Design review of a nanobody against a Nocardiopsaceae anti-sigma factor antagonist

The site on this anti-sigma factor antagonist from Nocardiopsaceae posed a problem of mixed chemistry. Its helices and loops presented leucine, valine and isoleucine beside charged and polar side chains, so a binder had to cover a greasy surface without stranding polar groups away from water.

The target sequence: MTVLDTEQDQFVCDGITVVELGGEIDIATAEEAFTRITAAAADGCVVVDLSAVEFIDASGVNALVRALRFATGARHHLLLACPPRQLTRILDVLALGAVLPTHPDVSAARSAHDGSGHGAPR

The starting nanobody: ELQLVESGGGLVQAGGSLTVSCAASGFTFSGYLVGWSRQAPGKERELVAYIFLGGYILYEDTVKGRFTISRDNAKNTLYLQMNSLKPEDTAMYYCARLDNGRSGPVYWGQGTQVTVSG

Here is the predicted structure of the unmutated complex.
Amino acid sequence: MTVLDTEQDQFVCDGITVVELGGEIDIATAEEAFTRITAAAADGCVVVDLSAVEFIDASGVNALVRALRFATGARHHLLLACPPRQLTRILDVLALGAVLPTHPDVSAARSAHDGSGHGAPR
Amino acid sequence: ELQLVESGGGLVQAGGSLTVSCAASGFTFSGYLVGWSRQAPGKERELVAYIFLGGYILYEDTVKGRFTISRDNAKNTLYLQMNSLKPEDTAMYYCARLDNGRSGPVYWGQGTQVTVSG
């Protein structure tokens, strides 16, 4: 199951911006993370680099899902790279892996994006 | 004590409707990521519908337009209204709450069985 499988052919990519998050993503910080991701996702596709994230909880997952929905509405992809173990565990338990696919590193995320097939380039 | 108790499951004919409920105790649903997952025999548990913080609702693709998740804060109860039921909807339906802390990812209820014949 994925929310977005049938819509990938409608996406338009103007390039990829990498947004690096770090530290703890929790109730106190999740909205800032959302704002940073969506500022980039408004203009193009985004890779969210989670390599410096030390902790993430339900508030952080909520922010990532909200950001994905925003990016999809703007017809841009949002990809996750370097997920911390806490994020992977939440995604596994809730069976959200198809909704929020993750990649081992930024290079893998870029490669997956380049192979996903986009609509007309800008 | 924190508990999630599902109810309302049963046997229903294909094309029929059923509402399952989840009563919470020991906490309030507001402020949490909550929802429903299901598990058919021999299959992995899958997302059905979740209410995210801020009110966004995510539905699994095959239930969109047929199922409606809702929350009644006065009764501290989560609902899943299921319409146009199909045999492939047969599963144990679980209520879930995602924990916002380090203690663990999800609290699950015991489940309620929904069986769709025909």

Residues were numbered sequentially along each chain, not by an antibody scheme, and CDR1 to CDR3 denote the nanobody's binding loops. All structures and outcomes were computed predictions, with nothing measured in a laboratory. Each variant was made by editing the binder in the best design so far and was compared with that design.

1. The first variant changed leucine 53 to proline in CDR2 and asparagine 100 to serine in CDR3. Leu53 had rested against target Asn62 and hydrogen-bonded to it through the backbone, while Asn100 had only grazed target Asp57, Ala58 and Ser59. The predicted outcome for engagement of the target was a loss, and the starting design was retained. The variant could not be placed reliably, possibly because proline's ring distorted the backbone facing Asn62.

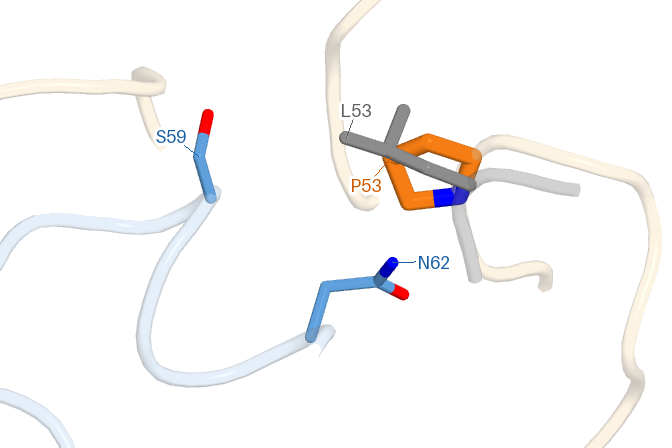
Leucine 53 to proline, with the old side chain gray, the new one orange and target Ser59 and Asn62 blue. The close-ups each come from a single predicted structure, whose polar contacts are dashed; the text goes by what most predictions agree on, which may be fewer bonds.

2. Glycine 54 to aspartate in CDR2 came with valine 106 to tryptophan in CDR3. Gly54 had made no lasting contact, and Val106 had touched target Val93. Given these edits, the binder was predicted to bind better, and both were kept. Asp54 formed salt bridges with target Arg66 and Arg69, while Trp106 stayed on Val93. Charge pairing and a broader nonpolar surface could each have contributed.

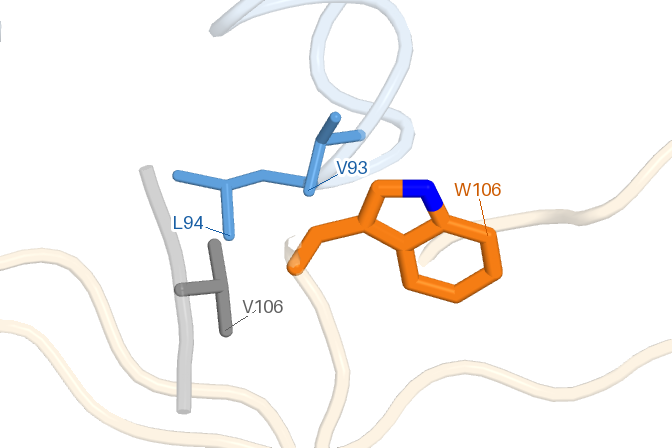
Valine 106 to tryptophan, beside target Val93 and Leu94.

3. The edits were tyrosine 56 to phenylalanine in CDR2, and asparagine 100 to serine and serine 103 to glycine in CDR3. Tyr56 had met target Leu4, Val65 and Arg69; Asn100 had touched target Asp57 and hydrogen-bonded to Ser59; Ser103 had lacked a steady partner. With these edits, the complex was predicted to be more stable, and all three were carried forward. Phe56 exchanged Leu4 for target Val3, and Ser100 gave up the hydrogen bonds. Binder Pro105 reached target Arg89 and Ile90, and Trp106 reached target Leu94, suggesting that CDR3 had settled more closely.

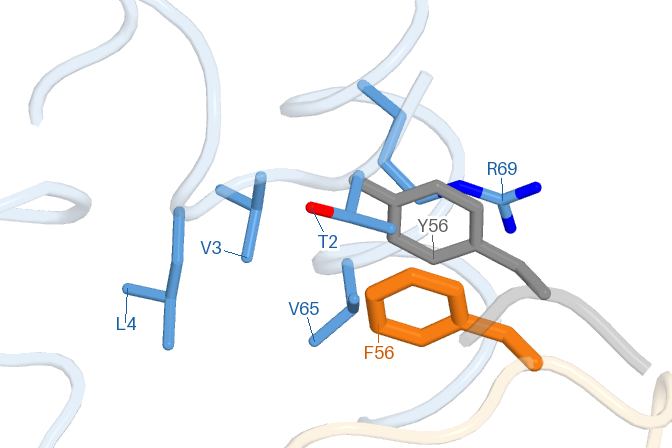
Tyrosine 56 to phenylalanine, near target Val3, Leu4, Val65 and Arg69.

4. Phenylalanine 52 to tyrosine in CDR2 accompanied leucine 98 to lysine and proline 105 to glutamine in CDR3. Phe52 had contacted target Asn62, Val65 and Leu94, Leu98 target Ala58 and Ile90, and Pro105 target Arg89 and Ile90. The modelled outcome for engagement was a large loss, and the edits were dropped. No dependable pose emerged. Burying lysine's charge or tyrosine's hydroxyl among nonpolar groups was a plausible cost.

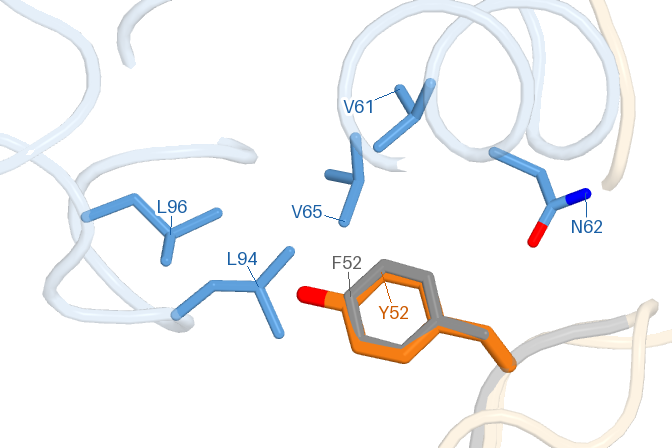
Phenylalanine 52 to tyrosine, among target Val61, Asn62, Val65, Leu94 and Leu96.

5. This variant combined phenylalanine 56 to threonine, leucine 98 to arginine and tryptophan 106 to tyrosine. Phe56 had lain against target Val3, Val65 and Arg69, Leu98 against target Ala58 and Ile90, and Trp106 across target Ile90, Val93 and Leu94. So edited, the binder was expected to bind far worse and was set aside. Its position on the target was uncertain. A charge at position 98 was again suspect, though two smaller side chains could also have weakened the packing.

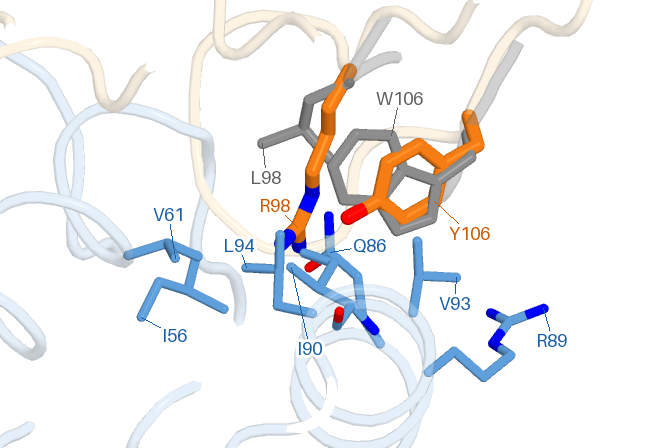
Tryptophan 106 to tyrosine and leucine 98 to arginine, near target Val61, Ile90, Val93 and Leu94.

6. Within CDR2, phenylalanine 56 to tyrosine was paired with leucine 58 to phenylalanine. Phe56 had touched target Val3, Val65 and Arg69, and Leu58 target Leu94 and Leu96. The resulting complex was predicted to be far less stable, and neither edit was kept. No convincing arrangement was found. A rigid ring at position 58 may have crowded the two target leucines, although that edit was not tested alone.

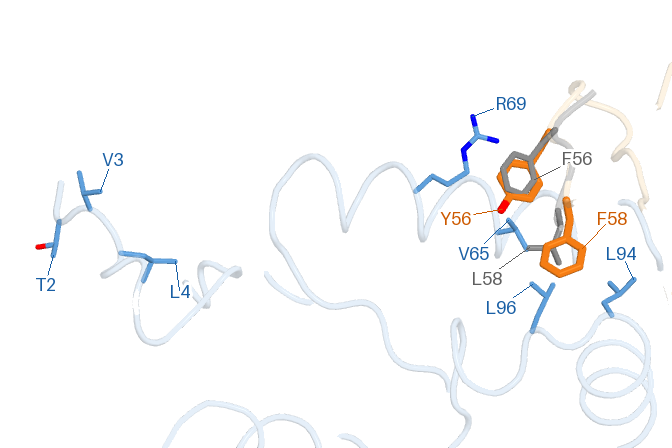
Phenylalanine 56 to tyrosine and leucine 58 to phenylalanine, near target Val65, Arg69, Leu94 and Leu96.

7. Leucine 53 to glutamate came with glycine 104 to leucine in CDR3. Leu53 had covered target Ala58, Ser59 and Asn62, with its backbone bonded to Asn62, whereas Gly104 had held no steady contact. The computed outcome for engagement was a large loss, so the variant was discarded. It had no reliable pose. Glutamate may have been costly to strip of water where none of leucine's partners offered a positive charge.

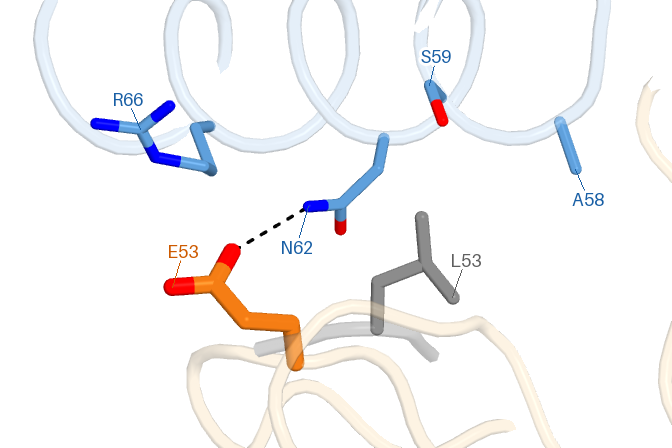
Leucine 53 to glutamate, beside target Ala58, Ser59, Asn62 and Arg66.

8. Glycine 31 to valine in CDR1 was combined with leucine 53 to glutamate. Gly31 had lacked a regular partner, and Leu53 had sat on target Ala58, Ser59 and Asn62. Given this pair, the binder was predicted to bind far worse, and the best design so far stood. The pose was again unresolved. Glutamate was common to this variant and the previous one, but valine could also have strained CDR1.

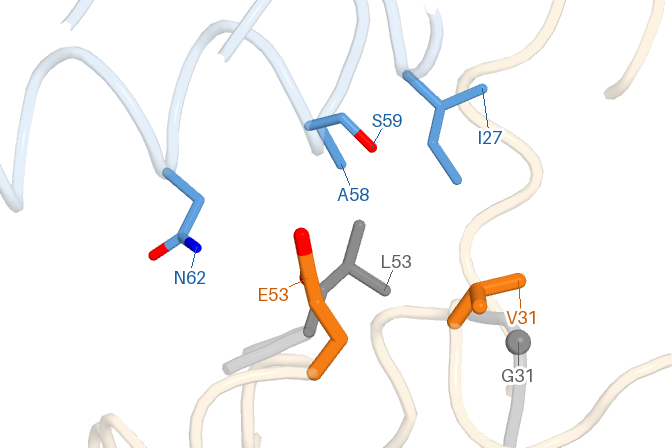
Leucine 53 to glutamate and glycine 31 to valine, with target Ile27, Ala58, Ser59 and Asn62.

9. Glycine 31 to valine and glycine 104 to leucine replaced two residues that had made no sustained contact. With both edits, the modelled complex was far less stable, and they were not adopted. Neither new side chain engaged the target, and binder Pro105 lost target Ile90. Glycine permits backbone shapes that other residues resist, so either loop may have been forced into a less suitable one.

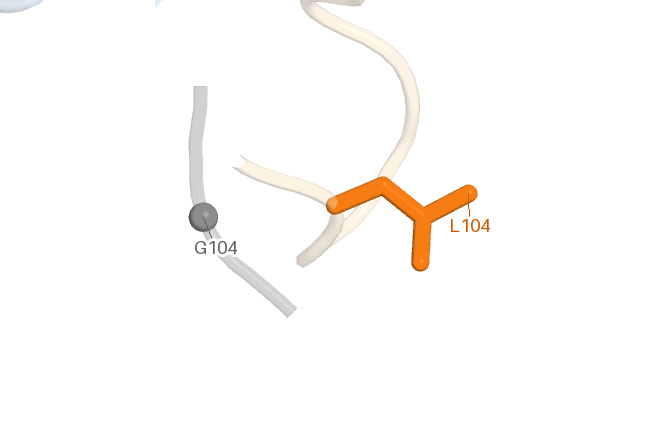
Glycine 104 to leucine, with no target residue near enough to be drawn.

10. Tyrosine 50 to valine in CDR2 joined leucine 98 to isoleucine and arginine 102 to isoleucine in CDR3. Tyr50 had touched target Leu94, Leu98 target Ala58 and Ile90, and Arg102 target Phe55. The predicted outcome for engagement was a large loss, and the edits were dropped. The binder found no well-defined seat. All three replacements were nonpolar but branched next to the backbone, which suggested that reach and shape mattered as well as greasiness.

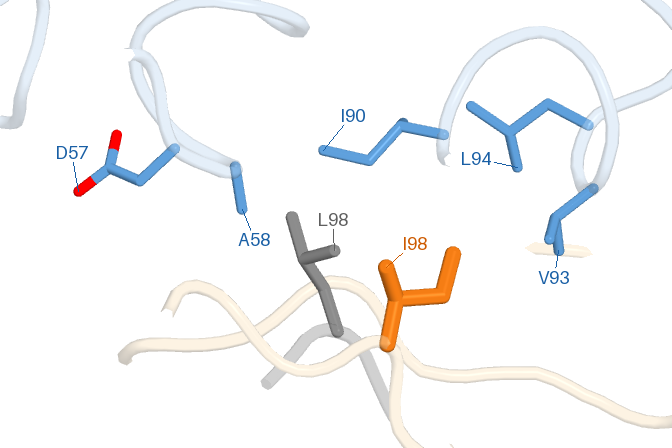
Leucine 98 to isoleucine, near target Ala58, Ile90, Val93 and Leu94.

11. Glycine 104 to leucine was paired with proline 105 to lysine. Gly104 had made no steady contact, while Pro105 had leaned on target Arg89 and Ile90. Given these edits, the binder was expected to bind better, and both were carried forward. Leu104 now nestled among target Ile56, Asp57, Val61, Gln86 and Ile90, and Lys105 had no lasting partner. Removing proline may have freed the loop to insert the leucine, which had made no such contact in variant 9, although that variant also carried Val31.

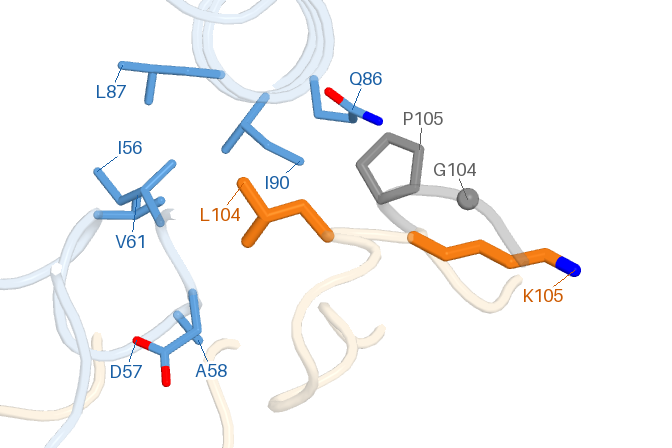
Glycine 104 to leucine and proline 105 to lysine, near target Ile56, Asp57, Val61, Gln86 and Ile90.

12. The edits were aspartate 54 to leucine and phenylalanine 56 to tryptophan. Asp54 had touched target Arg66 and formed a salt bridge with Arg69, and Phe56 had met target Leu4 and Arg69. The complex was computed to be far less stable, and the variant was rejected. No trustworthy pose remained. Leucine could not pair with the arginines, a likely cost, and tryptophan may have been too bulky.

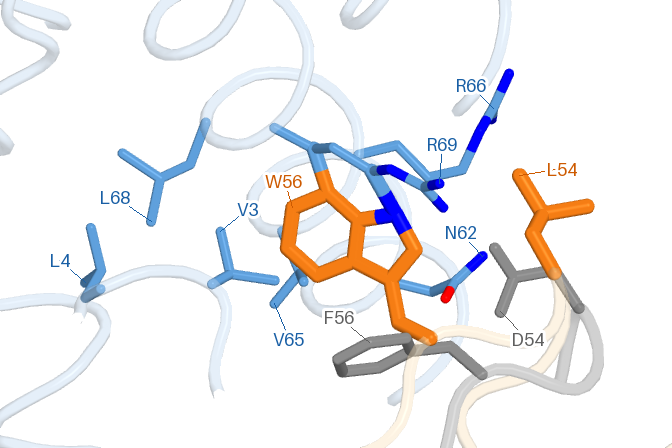
Phenylalanine 56 to tryptophan and aspartate 54 to leucine, near target Leu4, Val65, Arg66 and Arg69.

13. Tyrosine 50 to methionine came with tryptophan 106 to valine. Both rings had touched target Leu94, and Trp106 had also covered target Ile90 and Val93. The modelled outcome for engagement was a large loss, so both rings stayed. Met50 reached target Leu94 and Leu96, but Val106 missed Ile90, and binder Leu33, Leu47 and Phe52 all lost Leu94. The nonpolar cluster around that residue appeared to have loosened.

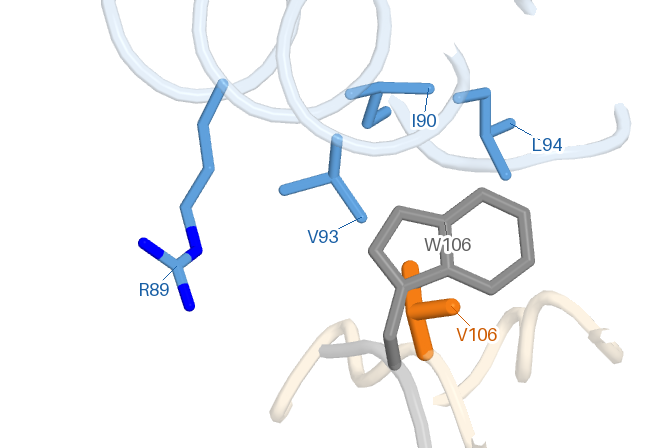
Tryptophan 106 to valine, beside target Arg89, Ile90, Val93 and Leu94.

14. This variant changed leucine 53 to methionine, aspartate 54 to glutamine and arginine 102 to valine. Leu53 had touched target Ala58 and Asn62, while Asp54 and Arg102 had formed salt bridges with target Arg69 and Glu24, respectively. So edited, the binder was predicted to bind far worse and was not kept. The pose shifted, with Met53 on target Ala58 and Ser59, and Gln54 and Val102 only brushing the surface. Losing both salt bridges was a likely cause.

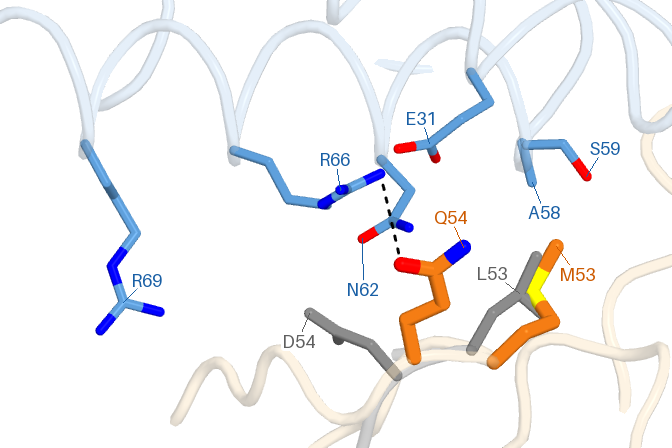
Leucine 53 to methionine and aspartate 54 to glutamine, near target Ala58, Ser59, Asn62, Arg66 and Arg69.

15. Phenylalanine 56 to aspartate accompanied arginine 102 to tryptophan. Phe56 had contacted target Leu4 and Arg69, and Arg102 had paired with target Glu24 while lying against Phe55. With these edits, the complex was expected to be far less stable, and both were dropped. The binder could not be positioned with confidence. Any attraction between Asp56 and target Arg69 apparently failed to offset the lost ring or the replaced arginine.

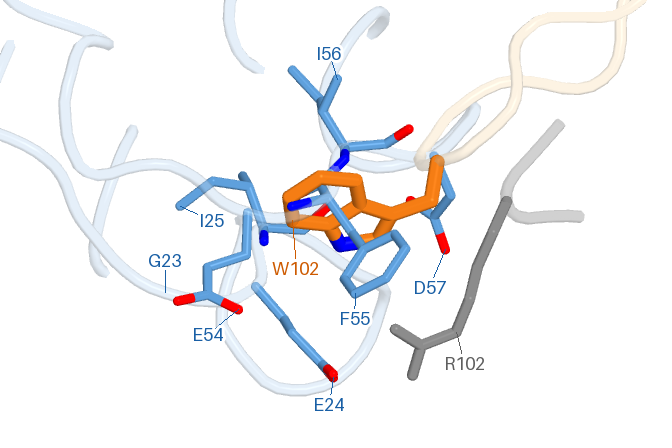
Arginine 102 to tryptophan, near target Glu24, Glu54, Phe55 and Asp57.

16. Phenylalanine 56 to tyrosine was tried with serine 100 to aspartate. Phe56 had rested on target Leu4 and Arg69, and Ser100 had skimmed target Asp57 and Ala58. The predicted outcome for engagement was essentially no change, and the best design so far stood. Tyr56 kept Arg69, and Asp100 remained peripheral, which probably made its charge tolerable. That tyrosine was accepted here pointed toward Phe58 as the trouble in variant 6.

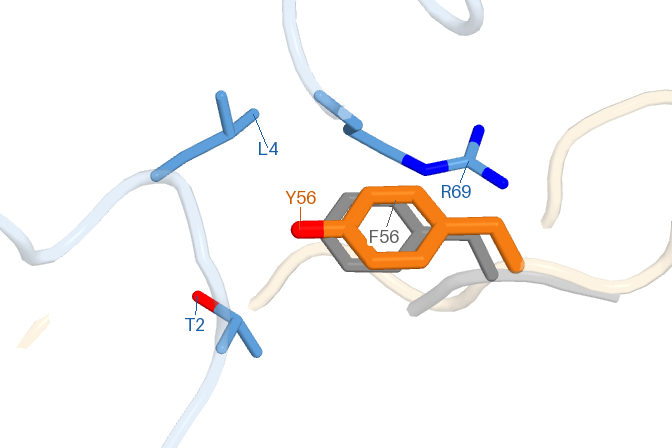
Phenylalanine 56 to tyrosine, beside target Thr2, Leu4 and Arg69.

17. Leucine 53 to alanine came with phenylalanine 56 to tyrosine. Leu53 had touched target Ala58 and Asn62, and Phe56 target Leu4 and Arg69. Given this pair, the binder was predicted to bind about as well as before, and the edits were not adopted. Ala53 only grazed Asn62, while Tyr56 held Arg69. Leucine's bulk seemed dispensable, so any harm from proline or glutamate there had more likely come from backbone restraint or charge.

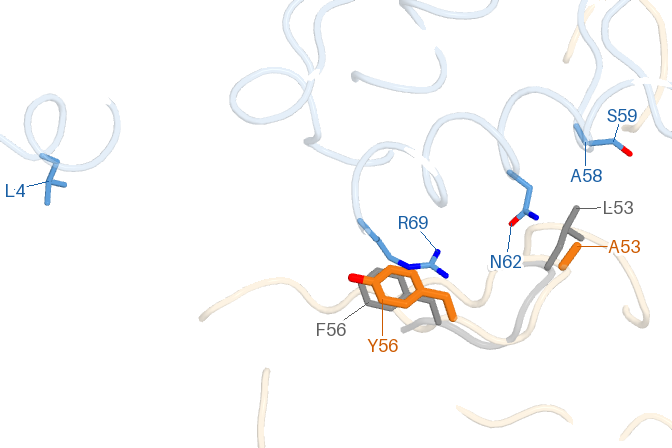
Phenylalanine 56 to tyrosine and leucine 53 to alanine, near target Leu4, Ala58, Asn62 and Arg69.

18. Tyrosine 32 to valine in CDR1 was paired with phenylalanine 56 to tyrosine. Tyr32 had made no persistent contact, and Phe56 had touched target Leu4 and Arg69. With both edits, the complex was predicted to be more stable, and they were kept. Val32 had no steady partner either, and Tyr56 lay on Arg69. Elsewhere, binder Asp54 regained its salt bridge to target Arg66 and Ser100 hydrogen-bonded to target Ser59, while Arg102 lost target Phe55 and Leu104 lost target Val61. The edited residues' own contacts did not explain the gain, though Val32 may have repositioned neighbouring loops.

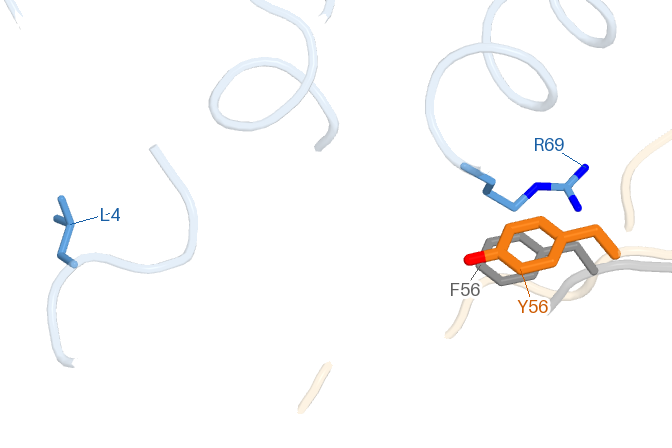
Phenylalanine 56 to tyrosine, with target Leu4 and Arg69.

Variant 18 was the best design overall, with a confidently modelled interface and far better predicted binding than the start. It carried Val32, Asp54, Ser100, Gly103, Leu104, Lys105 and Trp106, while position 56 had returned to its original tyrosine.

The final sequence: ELQLVESGGGLVQAGGSLTVSCAASGFTFSGVLVGWSRQAPGKERELVAYIFLDGYILYEDTVKGRFTISRDNAKNTLYLQMNSLKPEDTAMYYCARLDSGRGLKWYWGQGTQVTVSG

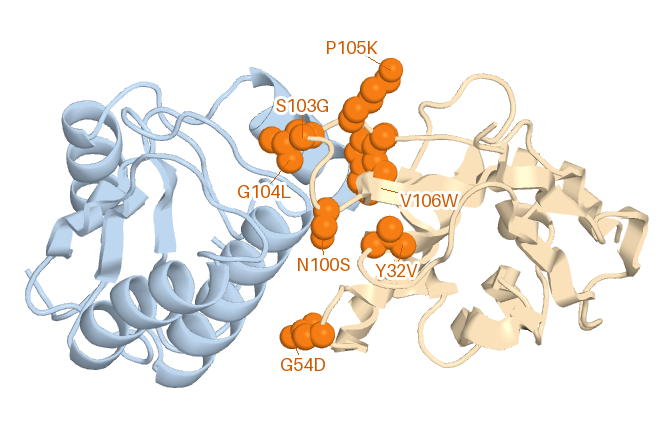
The final complex, with the target pale blue, the binder pale orange and side chains that differ from the start as orange spheres.

The predictions favored broad nonpolar coverage of target Ile90, Val93 and Leu94. Binder Leu33, Leu47, Tyr50, Phe52 and Leu58 surrounded Leu94, Trp106 spanned all three residues, and Trp108 added cover on Val93. Leucines at binder positions 98 and 104 bridged from target Ile90 toward the stretch from Ile56 to Ala58, with Leu104 seen to engage only once Pro105 was gone.

At the rim, they favored aspartate at binder position 54 facing target Arg66 and Arg69, phenylalanine or tyrosine at 56, and leucine or alanine at 53. Backbone hydrogen bonds from binder Leu53, Asp99 and Gly101 reached target Asn62, Ala58 and Asp57, respectively. Arg102 seemed worth keeping, since every variant that replaced it fared far worse, although it was not among the final contacts.

Because edits always came in groups, the warnings remained inferences. The predictions disfavored variants with a positive charge at binder position 98, proline or glutamate at 53, a ring at 58, smaller side chains at 50 or 106, valine at 31, or loss of the acid at 54.